Scientist: The target is a HEPN domain-containing protein from Bacillales, possibly just one domain of it. Its site spans several helices and a loop, with exposed hydrophobic side chains beside many lysines and arginines.

The target sequence is MVMLRKSEEKYESALDDFSKGRYDSCVSNLYYSAFQATTAYMIQQGVLANKHRQVRSFVNKELAKTGLITRESAKLYNRLMDQRSDADYDVQLFEEDEAEGLLTGTKKLLDEIHRLID

The starting minibinder, 91 residues long, is MSYLEIYEKIQNNGYDVPDPDMPEEEVKEFPKEMKEKAKKAETEEERKALLLIAKAAENAKEYRKADKEGKKEGREEGRKEAREARKKRNQ

Folding the sequences together gives this model.
Amino acid sequence: MVMLRKSEEKYESALDDFSKGRYDSCVSNLYYSAFQATTAYMIQQGVLANKHRQVRSFVNKELAKTGLITRESAKLYNRLMDQRSDADYDVQLFEEDEAEGLLTGTKKLLDEIHRLID
Amino acid sequence: MSYLEIYEKIQNNGYDVPDPDMPEEEVKEFPKEMKEKAKKAETEEERKALLLIAKAAENAKEYRKADKEGKKEGREEGRKEAREARKKRNQ
């Protein structure tokens, strides 16, 4: 599945960014990894995944509230999307510990989504 | 036609796609409009795209609520993380 492969590539890019101290880029790639994996599942379920807000709605309504993903993973997804912020965004550098926590949480979320796709 | 091809067709053809801010009065009529357009579709791919859009619109109110809840939660989690990071640095 093309979208799932893109998600894996984004996670690998996030790992590379983390290893090189590029924590803001790392977190951005983690979001896209989570977004693309979720989109892959939505496409499999025949659910429209055309906009970022549609995907956030699906995570919270169809994955979290139904128990298909853990509450921690739902919080993580919402946290990642919050960092994508609008044009008047907080220009805030992530520190290593913050990025590492998000990296670990994203891996857990991705594992949960992969089990659903399987 | 795969679902991925259907999504690309929606994007490329400029179809109106519901978002969480769609007014409730439009939520009632929009799915009907899309289903009527689907009956007139020239291809099966166009028909499936319009029906997929209609289905999404039928859930728009619930999706709007879930989107807003997710946005609020994400902001709250970010504030919590910032507070915890400051505590660790200020030891």

Colleague: All structures and binding outcomes here are computed rather than measured. Each round is compared with the parent sequence, the best design so far.

Scientist: Binder Y7 packs against target I43, V47, L48 and A49 and hydrogen-bonds to that loop's backbone. Binder D67 forms salt bridges with target R53 and R56, while A85 grazes target E98. Does Y7E+D67Y+A85V hurt binding?

Colleague: Yes, predicted binding falls sharply, and no reliable pose emerges. Putting a charge on a hydrophobic patch and removing the partner of two arginines could each be costly.

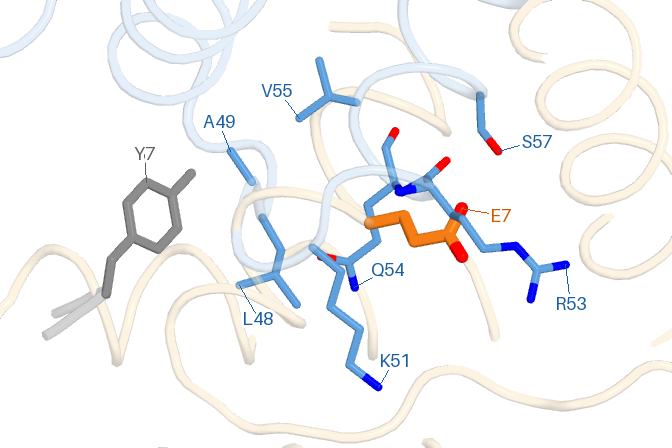
Y7E overlaid on the earlier pose near target L48, A49 and K51, with the old side chain gray, the new one orange and target residues blue. Each close-up shows one of several predicted models, with close polar atoms joined by dashes; the text counts only contacts that most of the models share.

Scientist: Binder Y63 rests on target S57 and K61, with its backbone hydrogen-bonded to S57. G70 lightly touches target R56, N60 and N78, and G78 brushes target R79. Is Y63L+G70A+G78E worth pursuing?

Colleague: No, it's predicted to bind far worse, with no dependable placement. Leucine lacks the ring's broad face, and side chains replacing the glycines may crowd the target.

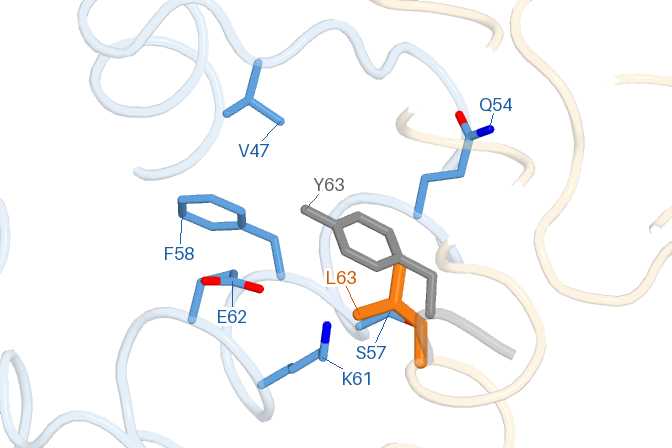
Y63L beside target S57, F58, K61 and E62.

Scientist: Binder Y3 packs against target I43 and G46. E73 pairs with target R71 and contacts K75 and N78, while E81 pairs with target R79. Would Y3L+E73K+E81R make binding worse or better?

Colleague: Worse, by prediction, and the pose becomes uncertain. Two charge reversals facing a positive surface plausibly turn attraction into repulsion, though the lost tyrosine may contribute.

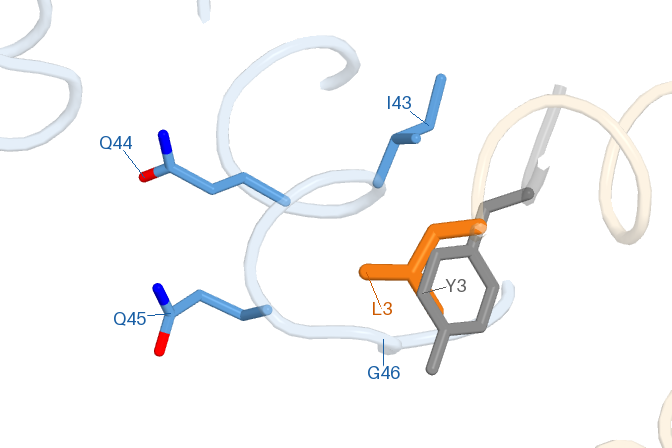
Y3L beside target I43, Q44, Q45 and G46.

Scientist: Binder Y7 lies against the target loop, D19 makes a salt bridge with target K51, and K55 has no lasting contact. How would binding shift with Y7R+D19E+K55V?

Colleague: It would likely weaken greatly, and the binder finds no convincing position. D19E keeps its charge, so I suspect Y7R: like glutamate, arginine may substitute poorly for a ring on hydrophobic residues.

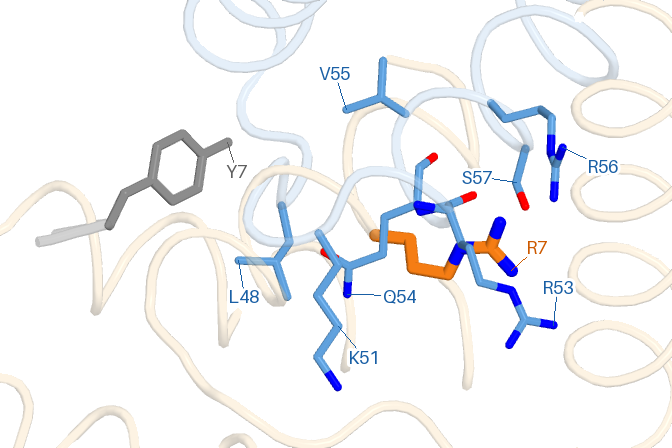
Y7R overlaid on the earlier pose near target L48, K51 and R53.

Scientist: Binder P18 hydrogen-bonds through its backbone to target Q54, Y63 covers target S57 and K61, and E73 engages target R71, K75 and N78. P18I+Y63L+E73L: good idea or bad?

Colleague: Bad idea; predicted binding drops steeply, leaving no trustworthy pose. Leucine can't reproduce Y63's aromatic packing or E73's polar bonds, and removing proline may loosen the binder's loop.

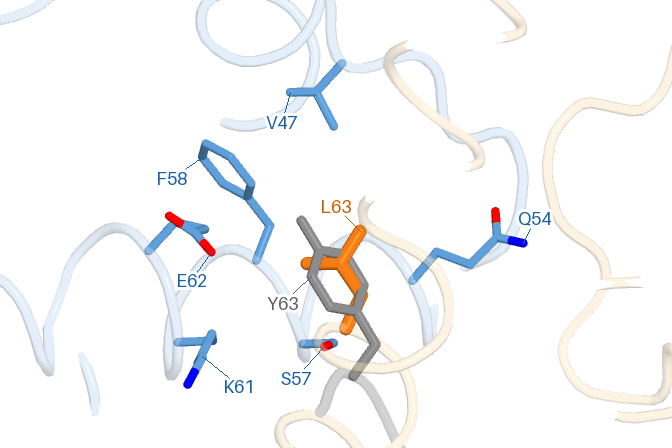
Y63L with target S57, F58, K61 and E62 nearby.

Scientist: Binder E62 leans on target K61, E73 pairs with target R71, and R89 pairs with target E95. With E62R+E73A+R89Q, would the complex be more or less stable?

Colleague: Much less stable, as modelled, with no settled arrangement. Two salt bridges become impossible and an arginine arrives beside a target lysine, so poorer charge matching is a reasonable explanation.

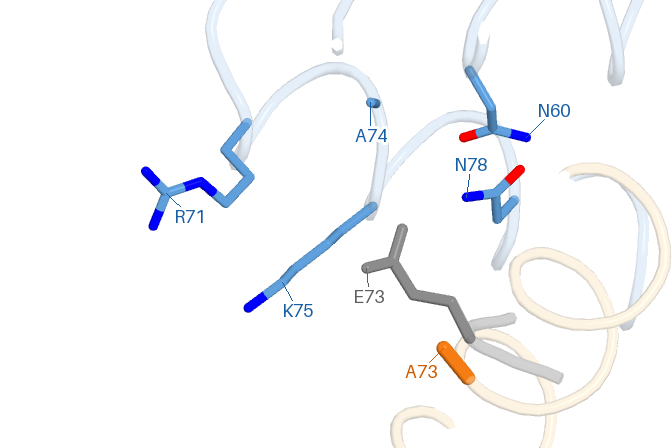
E73A beside target R71, K75 and N78.

Scientist: Binder Q11 hydrogen-bonds to target N50, P20 packs against target R53, and D67 bridges target R53 and R56. Does Q11T+P20Y+D67F hurt binding?

Colleague: Yes, heavily in the prediction, which can't place the binder confidently. Phenylalanine, like tyrosine earlier, offers those arginines no negative charge, although the other mutations could also matter.

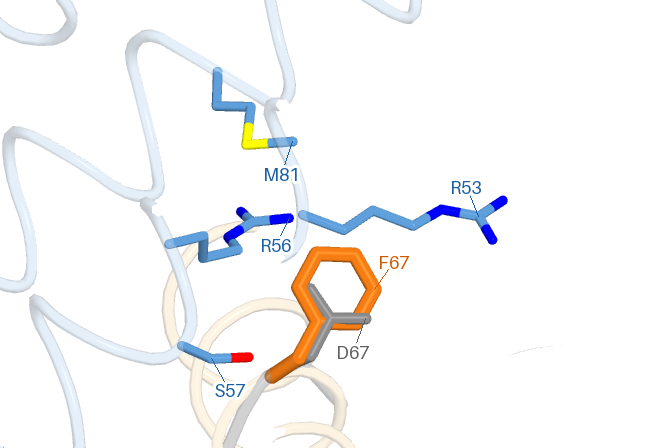
D67F beside target R53, R56 and S57.

Scientist: Binder P20 sits against target R53, while E24 and P31, in the second helix, have no steady contact. Is P20L+E24D+P31A worth pursuing?

Colleague: Yes, it's predicted to bind better and becomes the parent sequence. L20 still packs against target R53. Binder D16 gains a hydrogen bond to target N50, while the binder's Y3, P18 and D19 lose contacts with target I43, Q54 and K51, respectively. Leucine may suit the arginine's hydrocarbon stem, or alanine may steady the helix, but the contacts don't settle it.

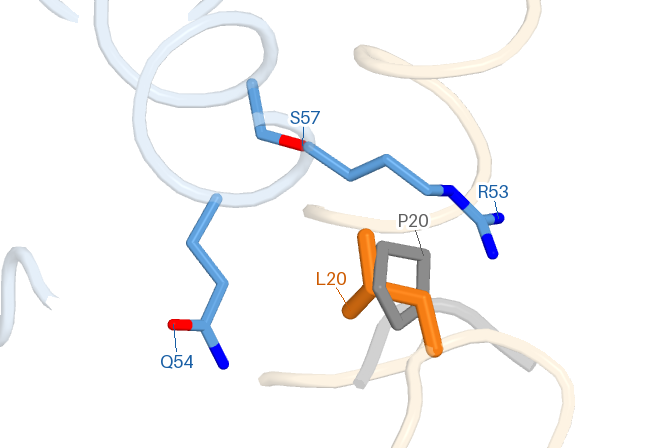
P20L beside target R53, Q54 and S57.

Scientist: Binder V17 touches target L48 and Q54, with a backbone hydrogen bond to K51. A49 has no regular partner, and K71 packs against target R56. Would V17I+A49S+K71R make binding worse or better?

Colleague: Neither; predicted binding is about the same, so the parent sequence stays. I17 keeps the packing without that hydrogen bond, binder R71 still meets target R56, and binder Y63 adds target F58. These conservative swaps seem to do much the same jobs.

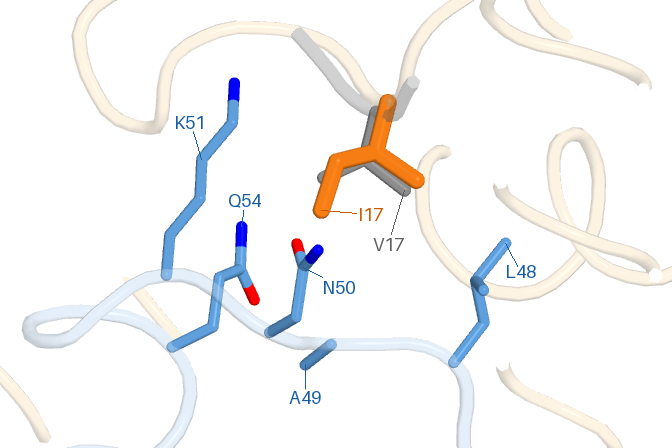
V17I beside target L48, K51 and Q54.

Scientist: Binder D16 bonds to target N50 and K51, D67 pairs with target R53 and R56, and G78 skims target R79. How would binding shift with D16S+D67Q+G78L?

Colleague: It would likely weaken severely, with no credible pose. Glutamine is polar but neutral, which again suggests that position 67 needs charge. Losing D16's charge or adding bulk at 78 could also be responsible.

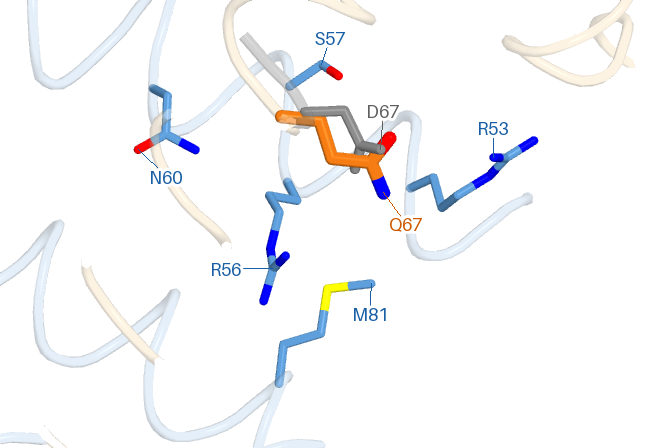
D67Q beside target R53, R56 and S57.

Scientist: Binder E42, in a loop, and A60 and K65, in the third helix, have no consistent target contacts. E42K+A60V+K65E: good idea or bad?

Colleague: Good idea; predicted affinity rises, and this becomes the parent sequence. The new residues also lack steady contacts. Binder A56 regains packing against target L48, while D16 loses its hydrogen bond to target N50. The effect may be indirect, through helix packing or less positive charge near the target's lysines.

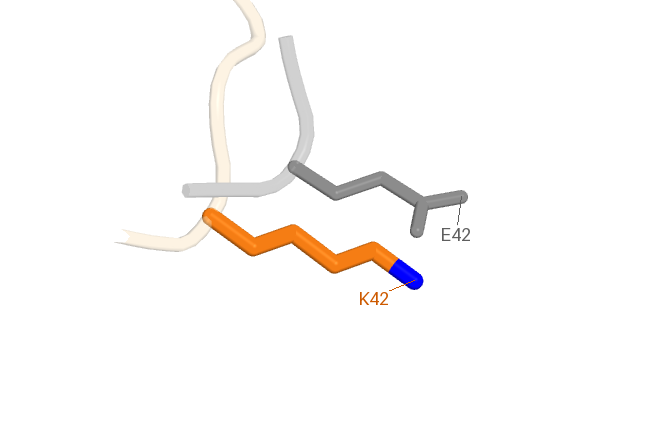
E42K, with no target residue close enough to draw.

Scientist: Binder L4 packs against target I43, D19 now only grazes target R53, and R75 just reaches target D82. With L4I+D19W+R75F, would the complex be more or less stable?

Colleague: Far less stable, the prediction says. I4 packs against target M1 instead of I43, W19 lies on target K51, and F75 hardly reaches D82. Binder A56 also loses target L48. The new contacts may be poor replacements for that hydrophobic packing, though they don't clearly explain so large a drop.

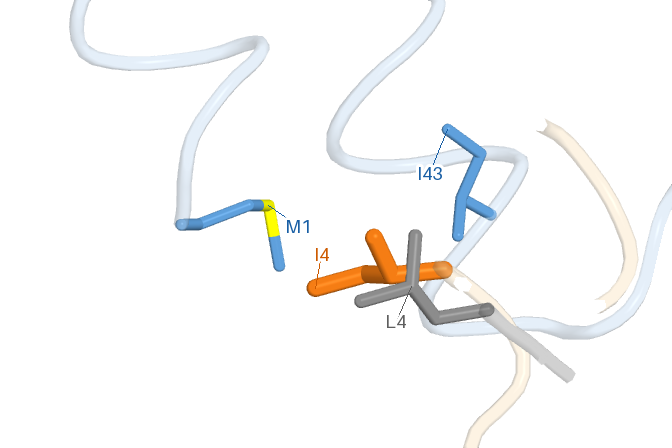
L4I beside target M1 and I43.

Scientist: Binder Y63 now packs against target S57, F58 and K61 and hydrogen-bonds to target S57 and E62. D67 holds its two arginines, and G74 lies close to target N78, R79 and D82. Does Y63F+D67Y+G74K hurt binding?

Colleague: Yes, the predicted loss is large and the pose unreliable. Phenylalanine lacks the hydroxyl for bonding to target E62, D67's charge disappears, and lysine may be cramped at 74. Any of these could contribute.

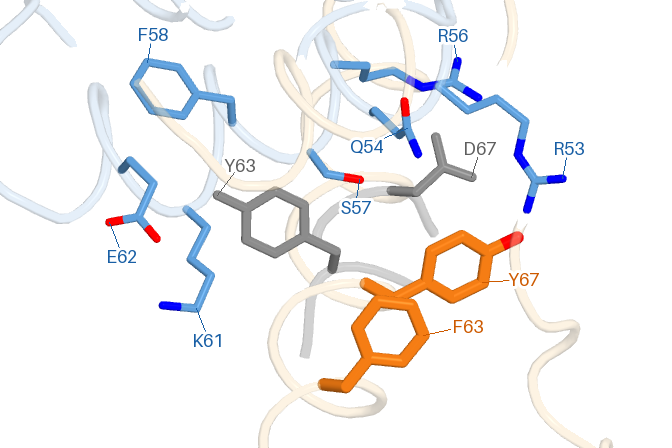
Y63F and D67Y overlaid on the earlier pose near target R53, R56, S57, K61 and E62.

Scientist: Binder V17 packs against target L48, while A49 and L50 make no sustained contact. Is V17I+A49I+L50F worth pursuing?

Colleague: Yes, it's predicted to bind better, and all three carry into the parent sequence. I17 packs against target L48 and K51. Binder Y7 gains target M3 and N50, including a backbone hydrogen bond to N50, while I10 loses target L48. V17I brought no gain with different companions, so I49 and F50, still without steady target contacts, may help by adjusting the binder's internal packing.

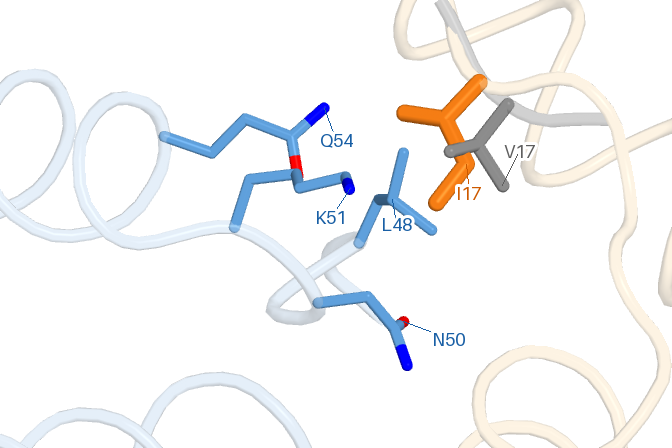
V17I beside target L48, N50, K51 and Q54.

Scientist: Binder K9 has no stable contact, Q11 hydrogen-bonds to target N50, and K71 rests against target R56. Would K9L+Q11I+K71R make binding worse or better?

Colleague: Worse, according to the prediction. I11 packs against target N50 without hydrogen bonding, and binder R71 stays on target R56. Binder Y7 exchanges target M3, T39 and its N50 bond for L48 and the backbone of A49, while I10 regains L48. The first helix may be sitting less favorably.

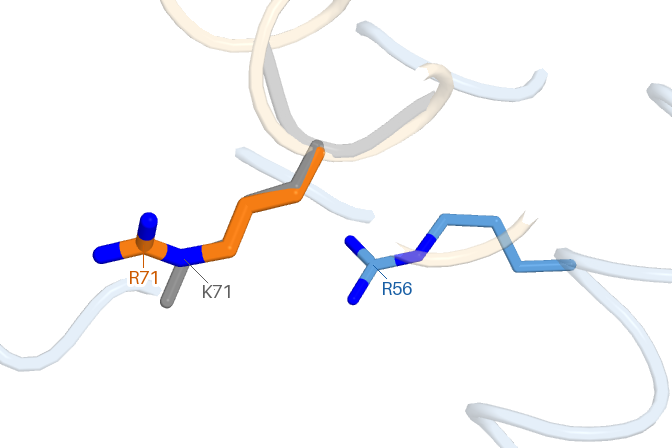
K71R beside target R56.

Scientist: Binder K9 and N12 have no steady partners, and K71 touches target R56. How would binding shift with K9L+N12K+K71R?

Colleague: It would likely weaken. L9 and K12 make no lasting contact, and binder R71 keeps target R56. Binder I10 gains target L48, and P18 and L20 reach target Q54, but Y3 loses target I43 and Y7 loses target M3 and T39. Since K71R appeared in a neutral round, K9L is a suspect for disturbing the first helix, though it's never tested alone.

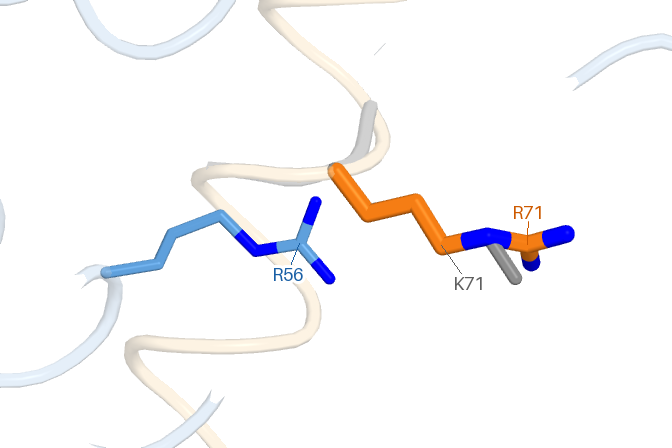
K71R next to target R56.

Scientist: Which design comes out best overall?

Colleague: The one carrying P20L+E24D+P31A, E42K+A60V+K65E and V17I+A49I+L50F. It's predicted to bind far better than the start, with a confidently modelled interface.

Its sequence is MSYLEIYEKIQNNGYDIPDLDMPDEEVKEFAKEMKEKAKKAKTEEERKIFLLIAKAAENVKEYREADKEGKKEGREEGRKEAREARKKRNQ

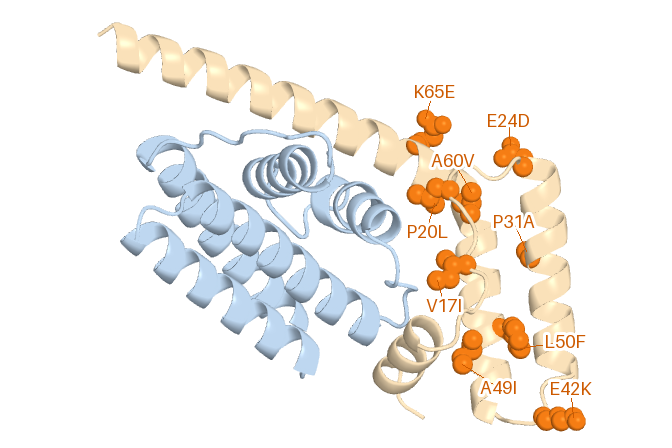
The whole final complex, with the target pale blue, the binder pale orange and side chains that differ from the start as orange spheres.

Scientist: So what does this target want from a binder?

Colleague: The predictions favor hydrophobic packing beside a row of acids, although grouped mutations leave each position's role an inference. Binder Y3, L4 and Y7 cover the patch around target I43, while I17, L52 and A56 pack around target L48. Q11 provides a hydrogen bond to target N50, L20 lies against target R53, and Y63 offers a ring to target S57 and K61 and a hydrogen bond to target E62.

Negative side chains meet the target's positive ones: binder D21 with R53, E62 with K61, D67 with R53 and R56, E69 with K65, E73 with R71, and E81 with R79. The predictions argue against removing the charge at binder 67 or 73, putting a charge at 7, replacing Y63, or enlarging the glycines at 70, 74 and 78. They favor keeping those features while refining the binder's loop and the residues that support the interface from behind.